# A minibinder against Bacteroidota thioredoxin

The starting design is a 70-residue minibinder that rests against a largely helical surface of a thioredoxin from Bacteroidota. Its first helix supplies much of the contact, while its second and third helices meet a stretch rich in lysine and arginine.

Target sequence: MKEIITKSLENTYTYLEYKNLVKHLLAEGKSTGPNQSEALTNYSLLNDKRMKRLDKTIKLTENTQLEIAKVTAPQTWLVITEGWCGDAAQNLPVIAKMASLNSNIELKLVLRDENLELMDLFLTNGGRSIPKLIILDNDLNVLNTWGPRPSIATKMVADYKAEHGALDANFKQDLQVWYNKDKGQSTQNDFVEMIQKLFVKEA

Starting binder: QRFNIDGLTPEEYLYQVEQLIFQRYKPRSDEENVRRLAEKLREQFGMSPARAEAMARYMFLGEESEEAFR

Structure prediction before any mutation:
């Protein structure tokens, strides 16, 4: 486990570097990853604009700010992502804004399809689902994981699959409408809960 | 065919505007992107010039306003 994590950490992006990579590839008519299609490039274009907008419009609550400030030991927030992923575009701006509040937290991004050994250590229900966040201490111990979606949206997916058998275009629209309504609040609440659980264990 | 935006929640409305970004990316300034999207919003959504401009600025510049979602 630590050998694979160490290998992936050798070539990471900051959030700004990741956004610039996405923009650079779009200027060439491409998305991230080995599979290229007009559909993936169009998703990446939409996601580039989402991230730019959300970087400006996401508001962190006072409670989120106070709880993030409680992290006193160095942590790495390692995120597996791809430019075409809608859930990544909706959540990365929130995650980046939280990480920026505390110098003990370093946000690092890697591309899923360039890091499949890492991805396969952190599957969601057996799938290579992204975004996937891995919280690491200084010794590369895994403190927690999060993703691909905030817990409320994860329940929405599970409930829809139980009722309808599979996800479809109507659900994909409903999920994005839900993100627009949620405005990053559910993701913040998940991170607050993860931080609070660390302090309860230590007490 | 024009989309009727009456009766949409603000969240559904934002989703519909995002679908207009599925155009092939070309290097343009933010102000040029705003102008082009505002034109499409007037033509495809029937928006007033003021609302179309406000929504386009929200989408590309992150400028919040009540006008965009009125």
């Amino acid at each position: 486990m630590k050998e694979i994590i160490t290998k992936s950490l050798e070539n990471t992006y900051t959030y700004l570097e990741y956004k610039n990579l996405v923009k650079h590839l779009l200027a060439e008519g491409k998305s991230t990853g080995p599979n290229q299609s007009e559909a993936l490039t169009n998703y990446s274009l939409l996601n580039d604009k989402r991230m730019k907008r959300l970087d400006k419009t996401i508001k962190l609550t006072e409670n989120t700010q106070l709880e993030i400030a409680k992290v006193t030991a160095p942590q790495t927030w390692l995120v597996i992502t791809e430019g075409w992923c809608g859930d990544a575009a909706q959540n990365l701006p929130v995650i980046a804004k939280m990480a920026s509040l505390n110098s003990n937290i370093e946000l690092k991004l890697v591309l899923r399809d360039e890091n499949l050994e890492l991805m396969d250590l952190f599957l969601t229900n057996g799938g290579r689902s992204i975004p996937k966040l891995i919280i690491l201490d200084n010794d590369l111990n895994v403190l927690n994981t999060w993703g691909p979606r905030p817990s409320i949206a994860t329940k929405m997916v599970a409930d829809y699959k139980a009722e309808h058998g599979a996800l479809d275009a109507n659900f994909k629209q409903d999920l994005q409408v839900w993100y627009n309504k949620d405005k990053g609040q559910s993701t913040q609440n998940d991170f607050v809960e993860m931080i609070q659980k660390l302090f309860v264990k230590e007490a | 065919q024009r989309f009727n935006i009456d009766g949409l929640t603000p969240e559904e409305y934002l989703y519909q505007v995002e679908q207009l970004i599925f155009q092939r990316y070309k290097p343009r300034s933010d102000e040029e992107n705003v102008r082009r999207l505002a034109e499409k919003l007037r033509e495809q959504f029937g928006m007033s010039p003021a609302r179309a401009e406000a929504m386009a600025r929200y989408m590309f510049l992150g400028e919040e306003s009540e006008e965009a979602f009125r």

Every structure and every verdict on binding here comes from computation, not measurement. Each variant is built on the current lead, the best design so far, and compared with it. Substitutions are always in the binder, and target residues are identified as such.

## Helix 1 and the flanking contacts

In the starting design, E12 lies against target V177, and Y15 spreads across target Q173, Q176 and V177. Introduced into the binder, E12->M + Y15->M lowers the predicted affinity. The variant has no reliable bound arrangement. A flexible methionine may be a poor replacement for the broad tyrosine ring, though the two substitutions cannot be judged separately.

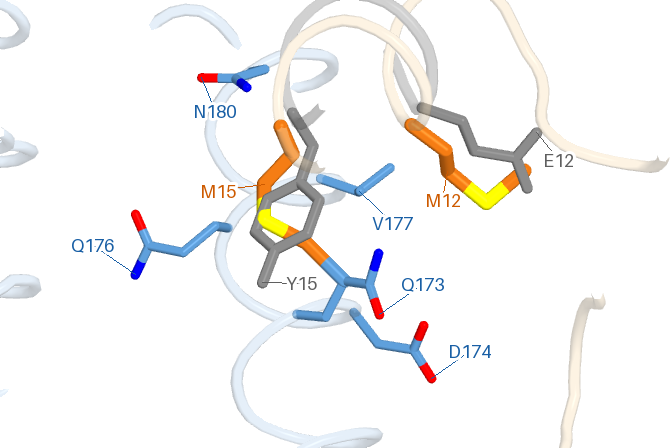
Y15->M and E12->M near target Q173, Q176 and V177, with old side chains in gray, new ones in orange and target residues in blue. Each close-up shows one of several predicted models, with close polar atoms joined by dashes; some don't hold up in repeat predictions, and the text doesn't count them.

R24->L + Y58->Q changes an arginine that grazes target N42 and a tyrosine that rests on target R53. Its predicted effect is to weaken binding, and the binder's placement becomes uncertain. Aromatic rings pack well against arginine, so losing Y58 is a plausible cause.

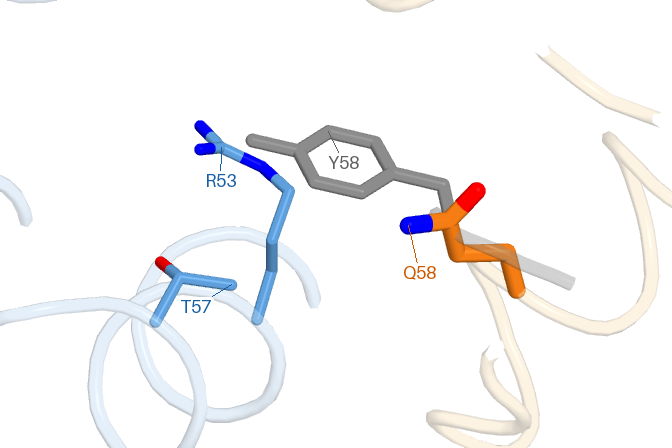
Y58->Q beside target R53 and T57.

E11 contacts target N180 and K181, with a backbone hydrogen bond to the former, while loop residue G62 skims target R53, K56 and T57. For modelled binding, E11->L + G62->S is detrimental. No dependable complex emerges. Leucine may suit these polar neighbours less well than glutamate, or serine may restrict a turn that glycine allows.

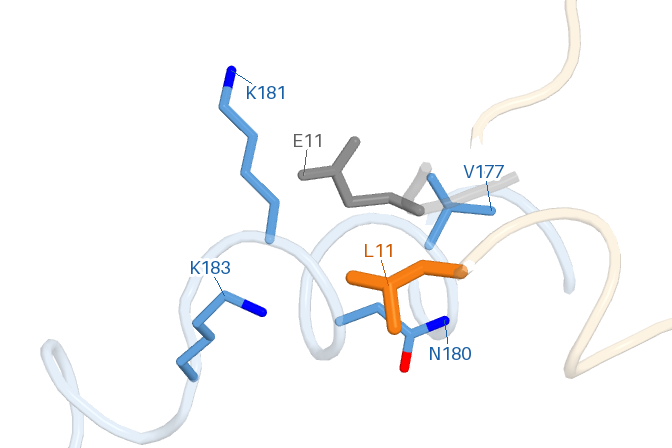
E11->L near target N180 and K181, with the variant laid onto the earlier design's pose.

I21 leans on target L45, and D30 forms a salt bridge with target K52. In the I21->W + D30->W variant, predicted recognition of the target is poorer than in the current lead. Its contacts cannot be assigned with confidence, but the pair removes a complementary charge and adds two bulky rings that may be hard to accommodate.

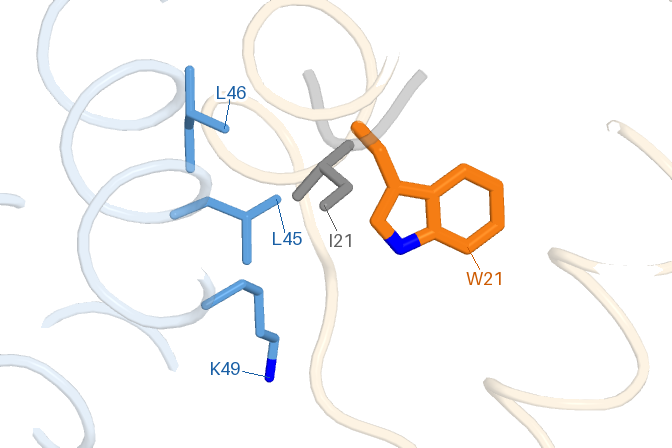
I21->W near target L45, L46 and K49, superimposed on the earlier design's pose.

E18 packs against target L46 and R50 and forms salt bridges with target R50 and R53. E64 touches target T57 and pairs with target K59. With E18->F + E64->N, binding is expected to be looser than in the current lead. The bound geometry is unresolved, but leaving two arginines without their acidic partner is a likely cost.

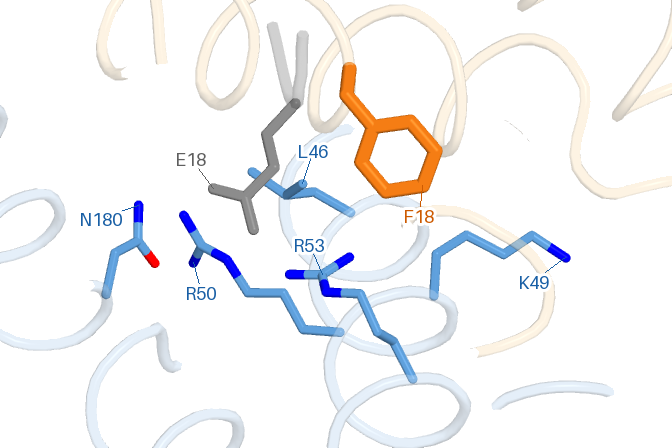
E18->F among target L46, R50 and R53, superimposed on the earlier design's pose.

L14 sits against target N180, next to the contact between Y15 and target Q173, Q176 and V177. Carrying L14->G + Y15->T, the binder is predicted to engage the target less readily. It finds no convincing position. Both substitutions remove packing surface, and both new residues favor helices less, so the helix itself may also suffer.

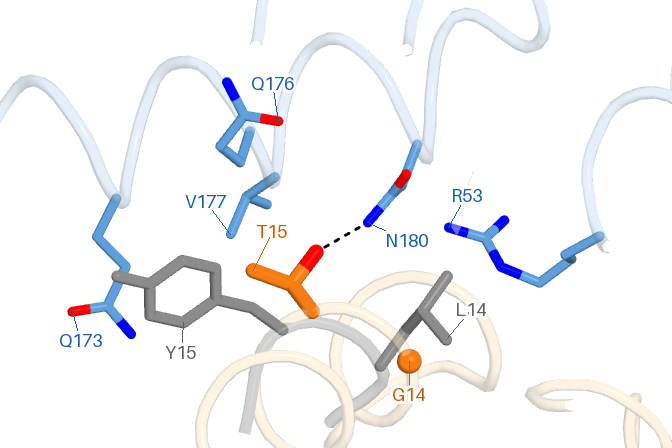
Y15->T and L14->G facing target Q173, Q176, V177 and N180.

Y15->E + A50->E replaces the same ring over target Q173, Q176 and V177, along with a helix 3 alanine that has no lasting target contact. The pair compromises the computed affinity and leaves the docking uncertain. Methionine, threonine and glutamate at position 15 have now all appeared in poorer variants, which suggests that the ring matters, although each comes with a second substitution.

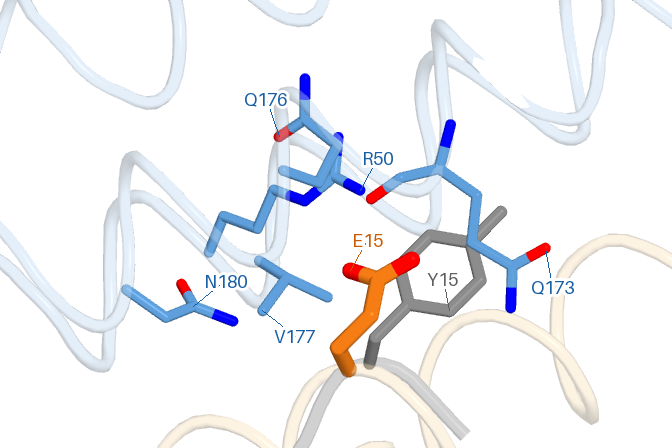
Y15->E opposite target Q173, Q176 and V177.

## The loops, helix 3 and target R53

Y25, in the loop after helix 1, lies against target L26, L45 and K49, while G62 only brushes target R53, K56 and T57. What Y25->D + G62->Q does to predicted binding is weaken it. No trustworthy pose results. A short, charged aspartate may sit badly beside two leucines, and the loss of glycine may contribute.

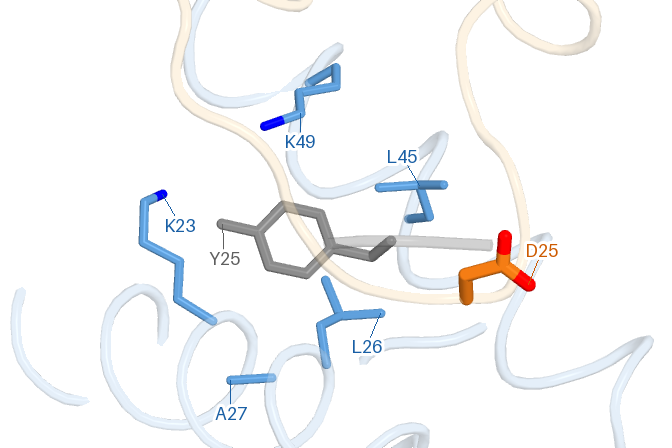
Y25->D near target L26, L45 and K49, superimposed on the earlier design's pose.

Y58 and M59, neighbours in helix 3, both press against target R53. For binding to the target, Y58->S + M59->V is predicted to be detrimental. The complex is too uncertain to inspect, but two shorter side chains would probably cover less of the long arginine.

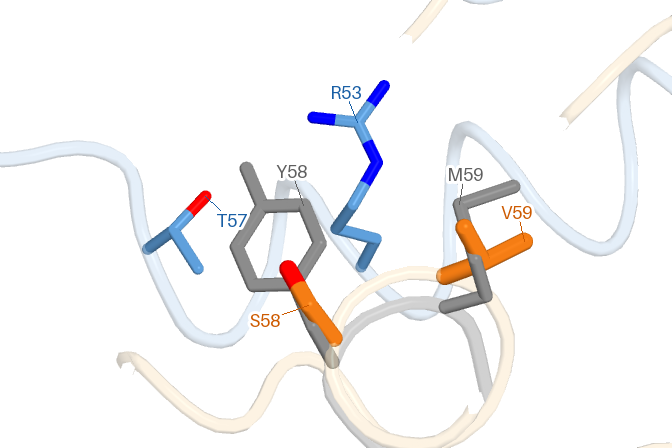
M59->V and Y58->S beside target R53 and T57.

L14->E + Y25->F alters the leucine on target N180 and the tyrosine on target L26, L45 and K49. In this variant, predicted recognition is greatly improved, and it replaces the starting design as the current lead.

E14 keeps the contact with target N180 and adds a salt bridge to target R53, whereas F25 only grazes target N42 and L45. Elsewhere, P27 comes to rest on target L26, and E64 loses its salt bridge to target K59. The new charge pair may help, or removing the tyrosine hydroxyl may let the loop settle better. This variant cannot distinguish the two.

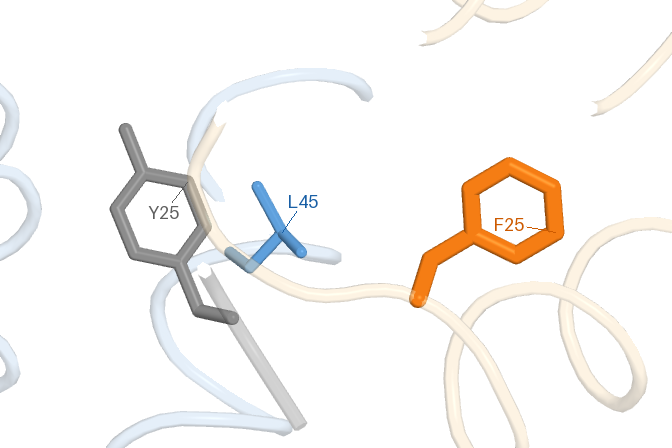
Y25->F beside target L45, with the old binder laid onto the new pose.

## Along helix 1 toward target N42 and Y43

In the current lead, F22 lies against target N42 and Y43, and E64 against target T57. With F22->M + E64->D, the complex is expected to be looser. M22 keeps both neighbours, but D64 makes no persistent contact. The shorter acid may fail to reach, and methionine may fill the site less well than a ring.

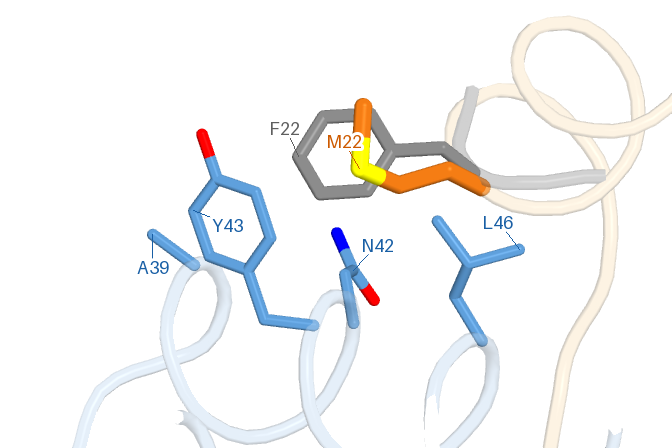
F22->M among target A39, N42, Y43 and L46.

E14 pairs with target R53 and touches target N180, while R24 has no regular partner on the target. With E14->L + R24->E, the binder is predicted to bind more readily, and this variant becomes the current lead.

The restored L14 still touches target N180, and E24 makes no steady contact, so the contacts do not explain the gain. One possibility is that trading a positive charge for a negative one at position 24 suits the basic target surface at longer range. The salt bridge from position 14 appears dispensable.

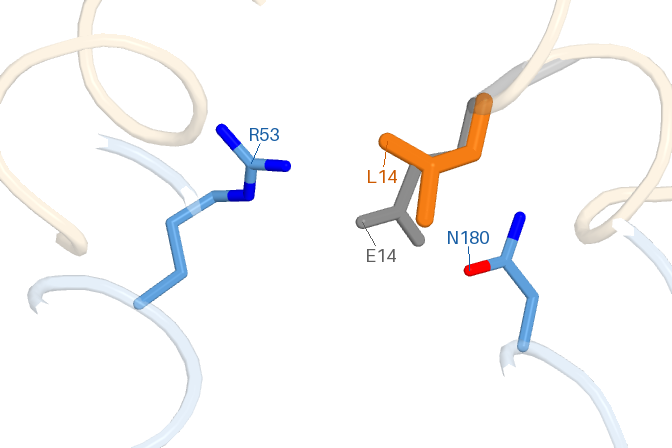
E14->L beside target R53 and N180.

F22 rests on target N42 and Y43, and M59 now has both packing and a backbone hydrogen bond with target R53. Introducing F22->Q + M59->W sharply reduces the predicted affinity, and no clear binding mode remains. Glutamine gives up aromatic packing, while tryptophan may crowd the arginine. Either could be responsible.

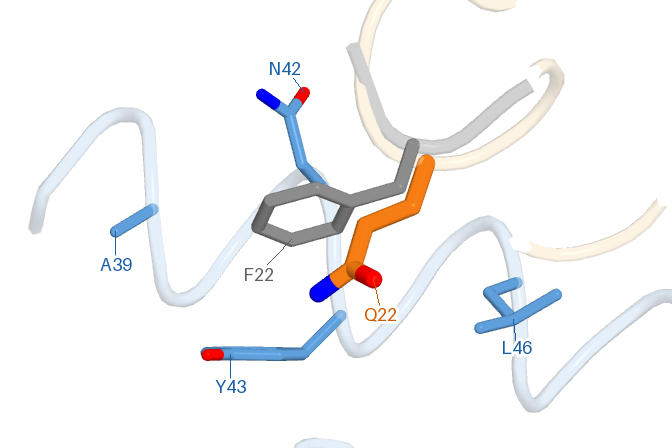
F22->Q facing target N42, Y43 and L46.

## The target's lysines and arginines

D30 forms salt bridges with both K49 and K52 of the target in the current lead, and M59 lies along target R53. The modelled effect of D30->M + M59->V is to weaken binding severely. The binder cannot be placed reliably. Methionine cannot replace the charge pairs, and the short, branched valine may disturb both the packing and the helix.

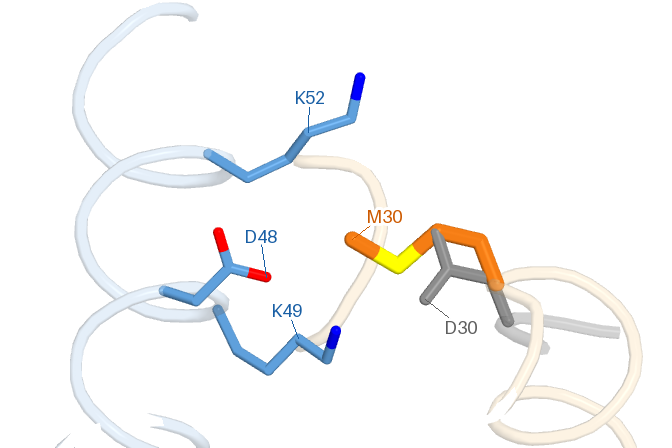
D30->M near target D48, K49 and K52.

D30->L + E64->K changes the aspartate paired with target K49 and K52 and the glutamate on target T57. For predicted binding, it is strongly detrimental, with no well-defined complex. Removing two acids and adding a lysine probably makes the binder a poor electrostatic match for this positive surface.

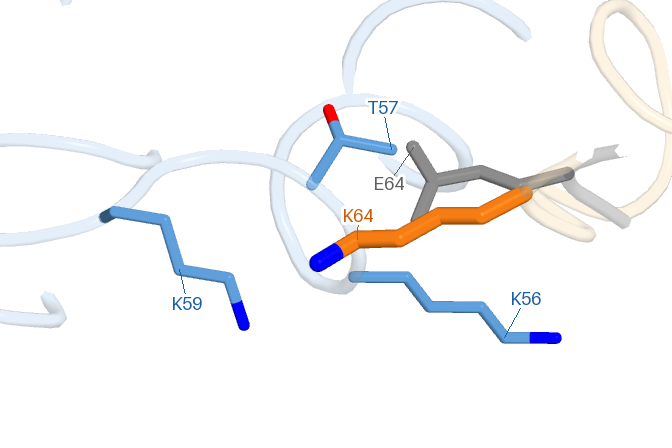
E64->K near target K56, T57 and K59.

E18 touches target L46 and bridges target R50 and R53, and M59 also contacts target R53. In the E18->A + M59->D variant, computed recognition is far poorer than in the current lead. There is no credible pose to examine. An acid at position 59 apparently cannot stand in for the one at 18, and it may carry its own cost in lost packing.

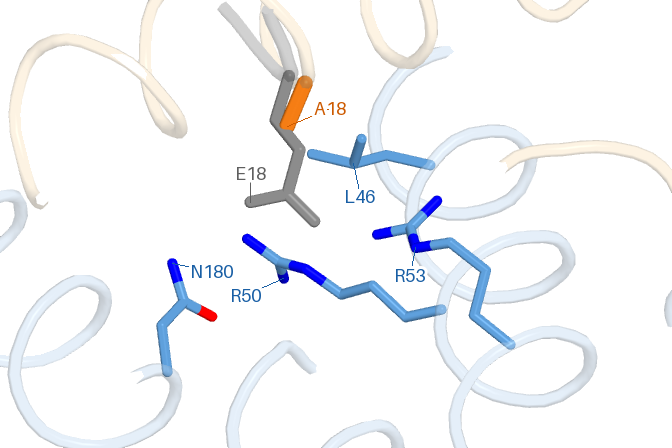
E18->A near target L46, R50 and R53, superimposed on the earlier design's pose.

## The two ends of helix 1

F22 sits on target N42 and Y43, while F25 lightly touches target N42 and L45. With F22->Y + F25->I, binding is expected to be looser than in the current lead. Y22 keeps the packing and shows a backbone hydrogen bond with target N42, and I25 retains the light contacts, so the contacts offer no clear explanation. The added hydroxyl may be costly to bury, or isoleucine may fit the loop less well.

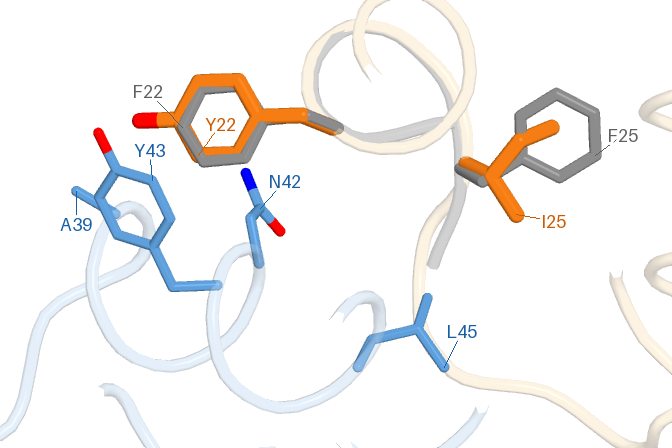
F22->Y and F25->I beside target N42, Y43 and L45.

E12 lies against target V177, and Y13 has no sustained contact with the target. Given E12->L + Y13->L, the binder is predicted to engage more readily, and the variant becomes the current lead. L12 rests on target Q173, L13 still has no regular partner, and the distant F60 gains a backbone hydrogen bond with target K52. The leucines may stabilize helix 1 or subtly reseat the binder, but neither can be credited alone.

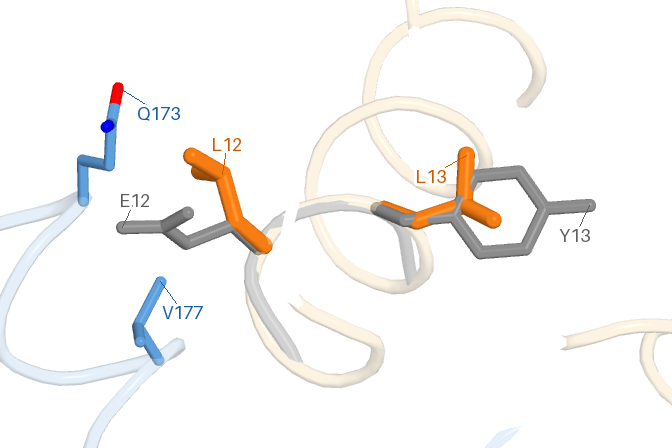
E12->L and Y13->L with target Q173 and V177.

## What the target wants from a binder

The best design overall differs from the start by E12->L + Y13->L + R24->E + Y25->F. Its modelled interface is well defined, and its predicted binding is far better.

Final binder: QRFNIDGLTPELLLYQVEQLIFQEFKPRSDEENVRRLAEKLREQFGMSPARAEAMARYMFLGEESEEAFR

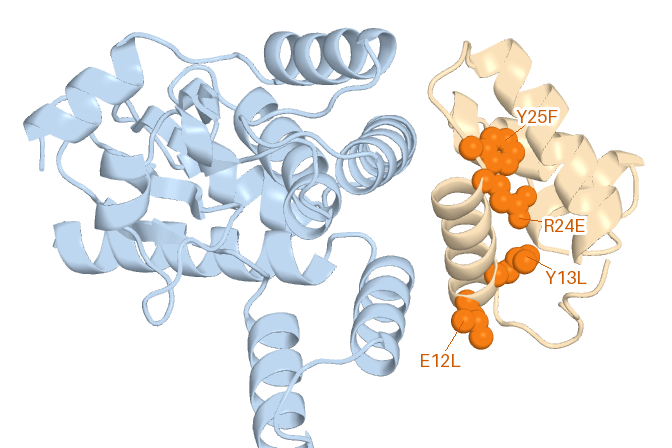
The whole final complex, with the target in pale blue, the binder in pale orange and side chains that differ from the start as orange spheres.

The predictions favor acids that meet the target's basic residues: E18 for target R50 and R53, and D30 for target K49 and K52. They also favor aromatic rings on helix 1, with Y15 across target Q173, Q176 and V177, and F22 on target N42 and Y43. E11 and L14 cover target N180, the large side chains of Y58 and M59 pack against target R53, and binder positions 59 to 61 add backbone hydrogen bonds. Around this core, the preferred combination is leucine at 12 and 13, glutamate at 24 and phenylalanine at 25.

The predictions argue against removing the acids at 18 and 30, giving up the rings at 15, 22, 25 and 58, replacing M59 with a shorter or bulkier residue, and adding positive charge at 64. Because every variant carries two substitutions, each preference for a single position remains an inference.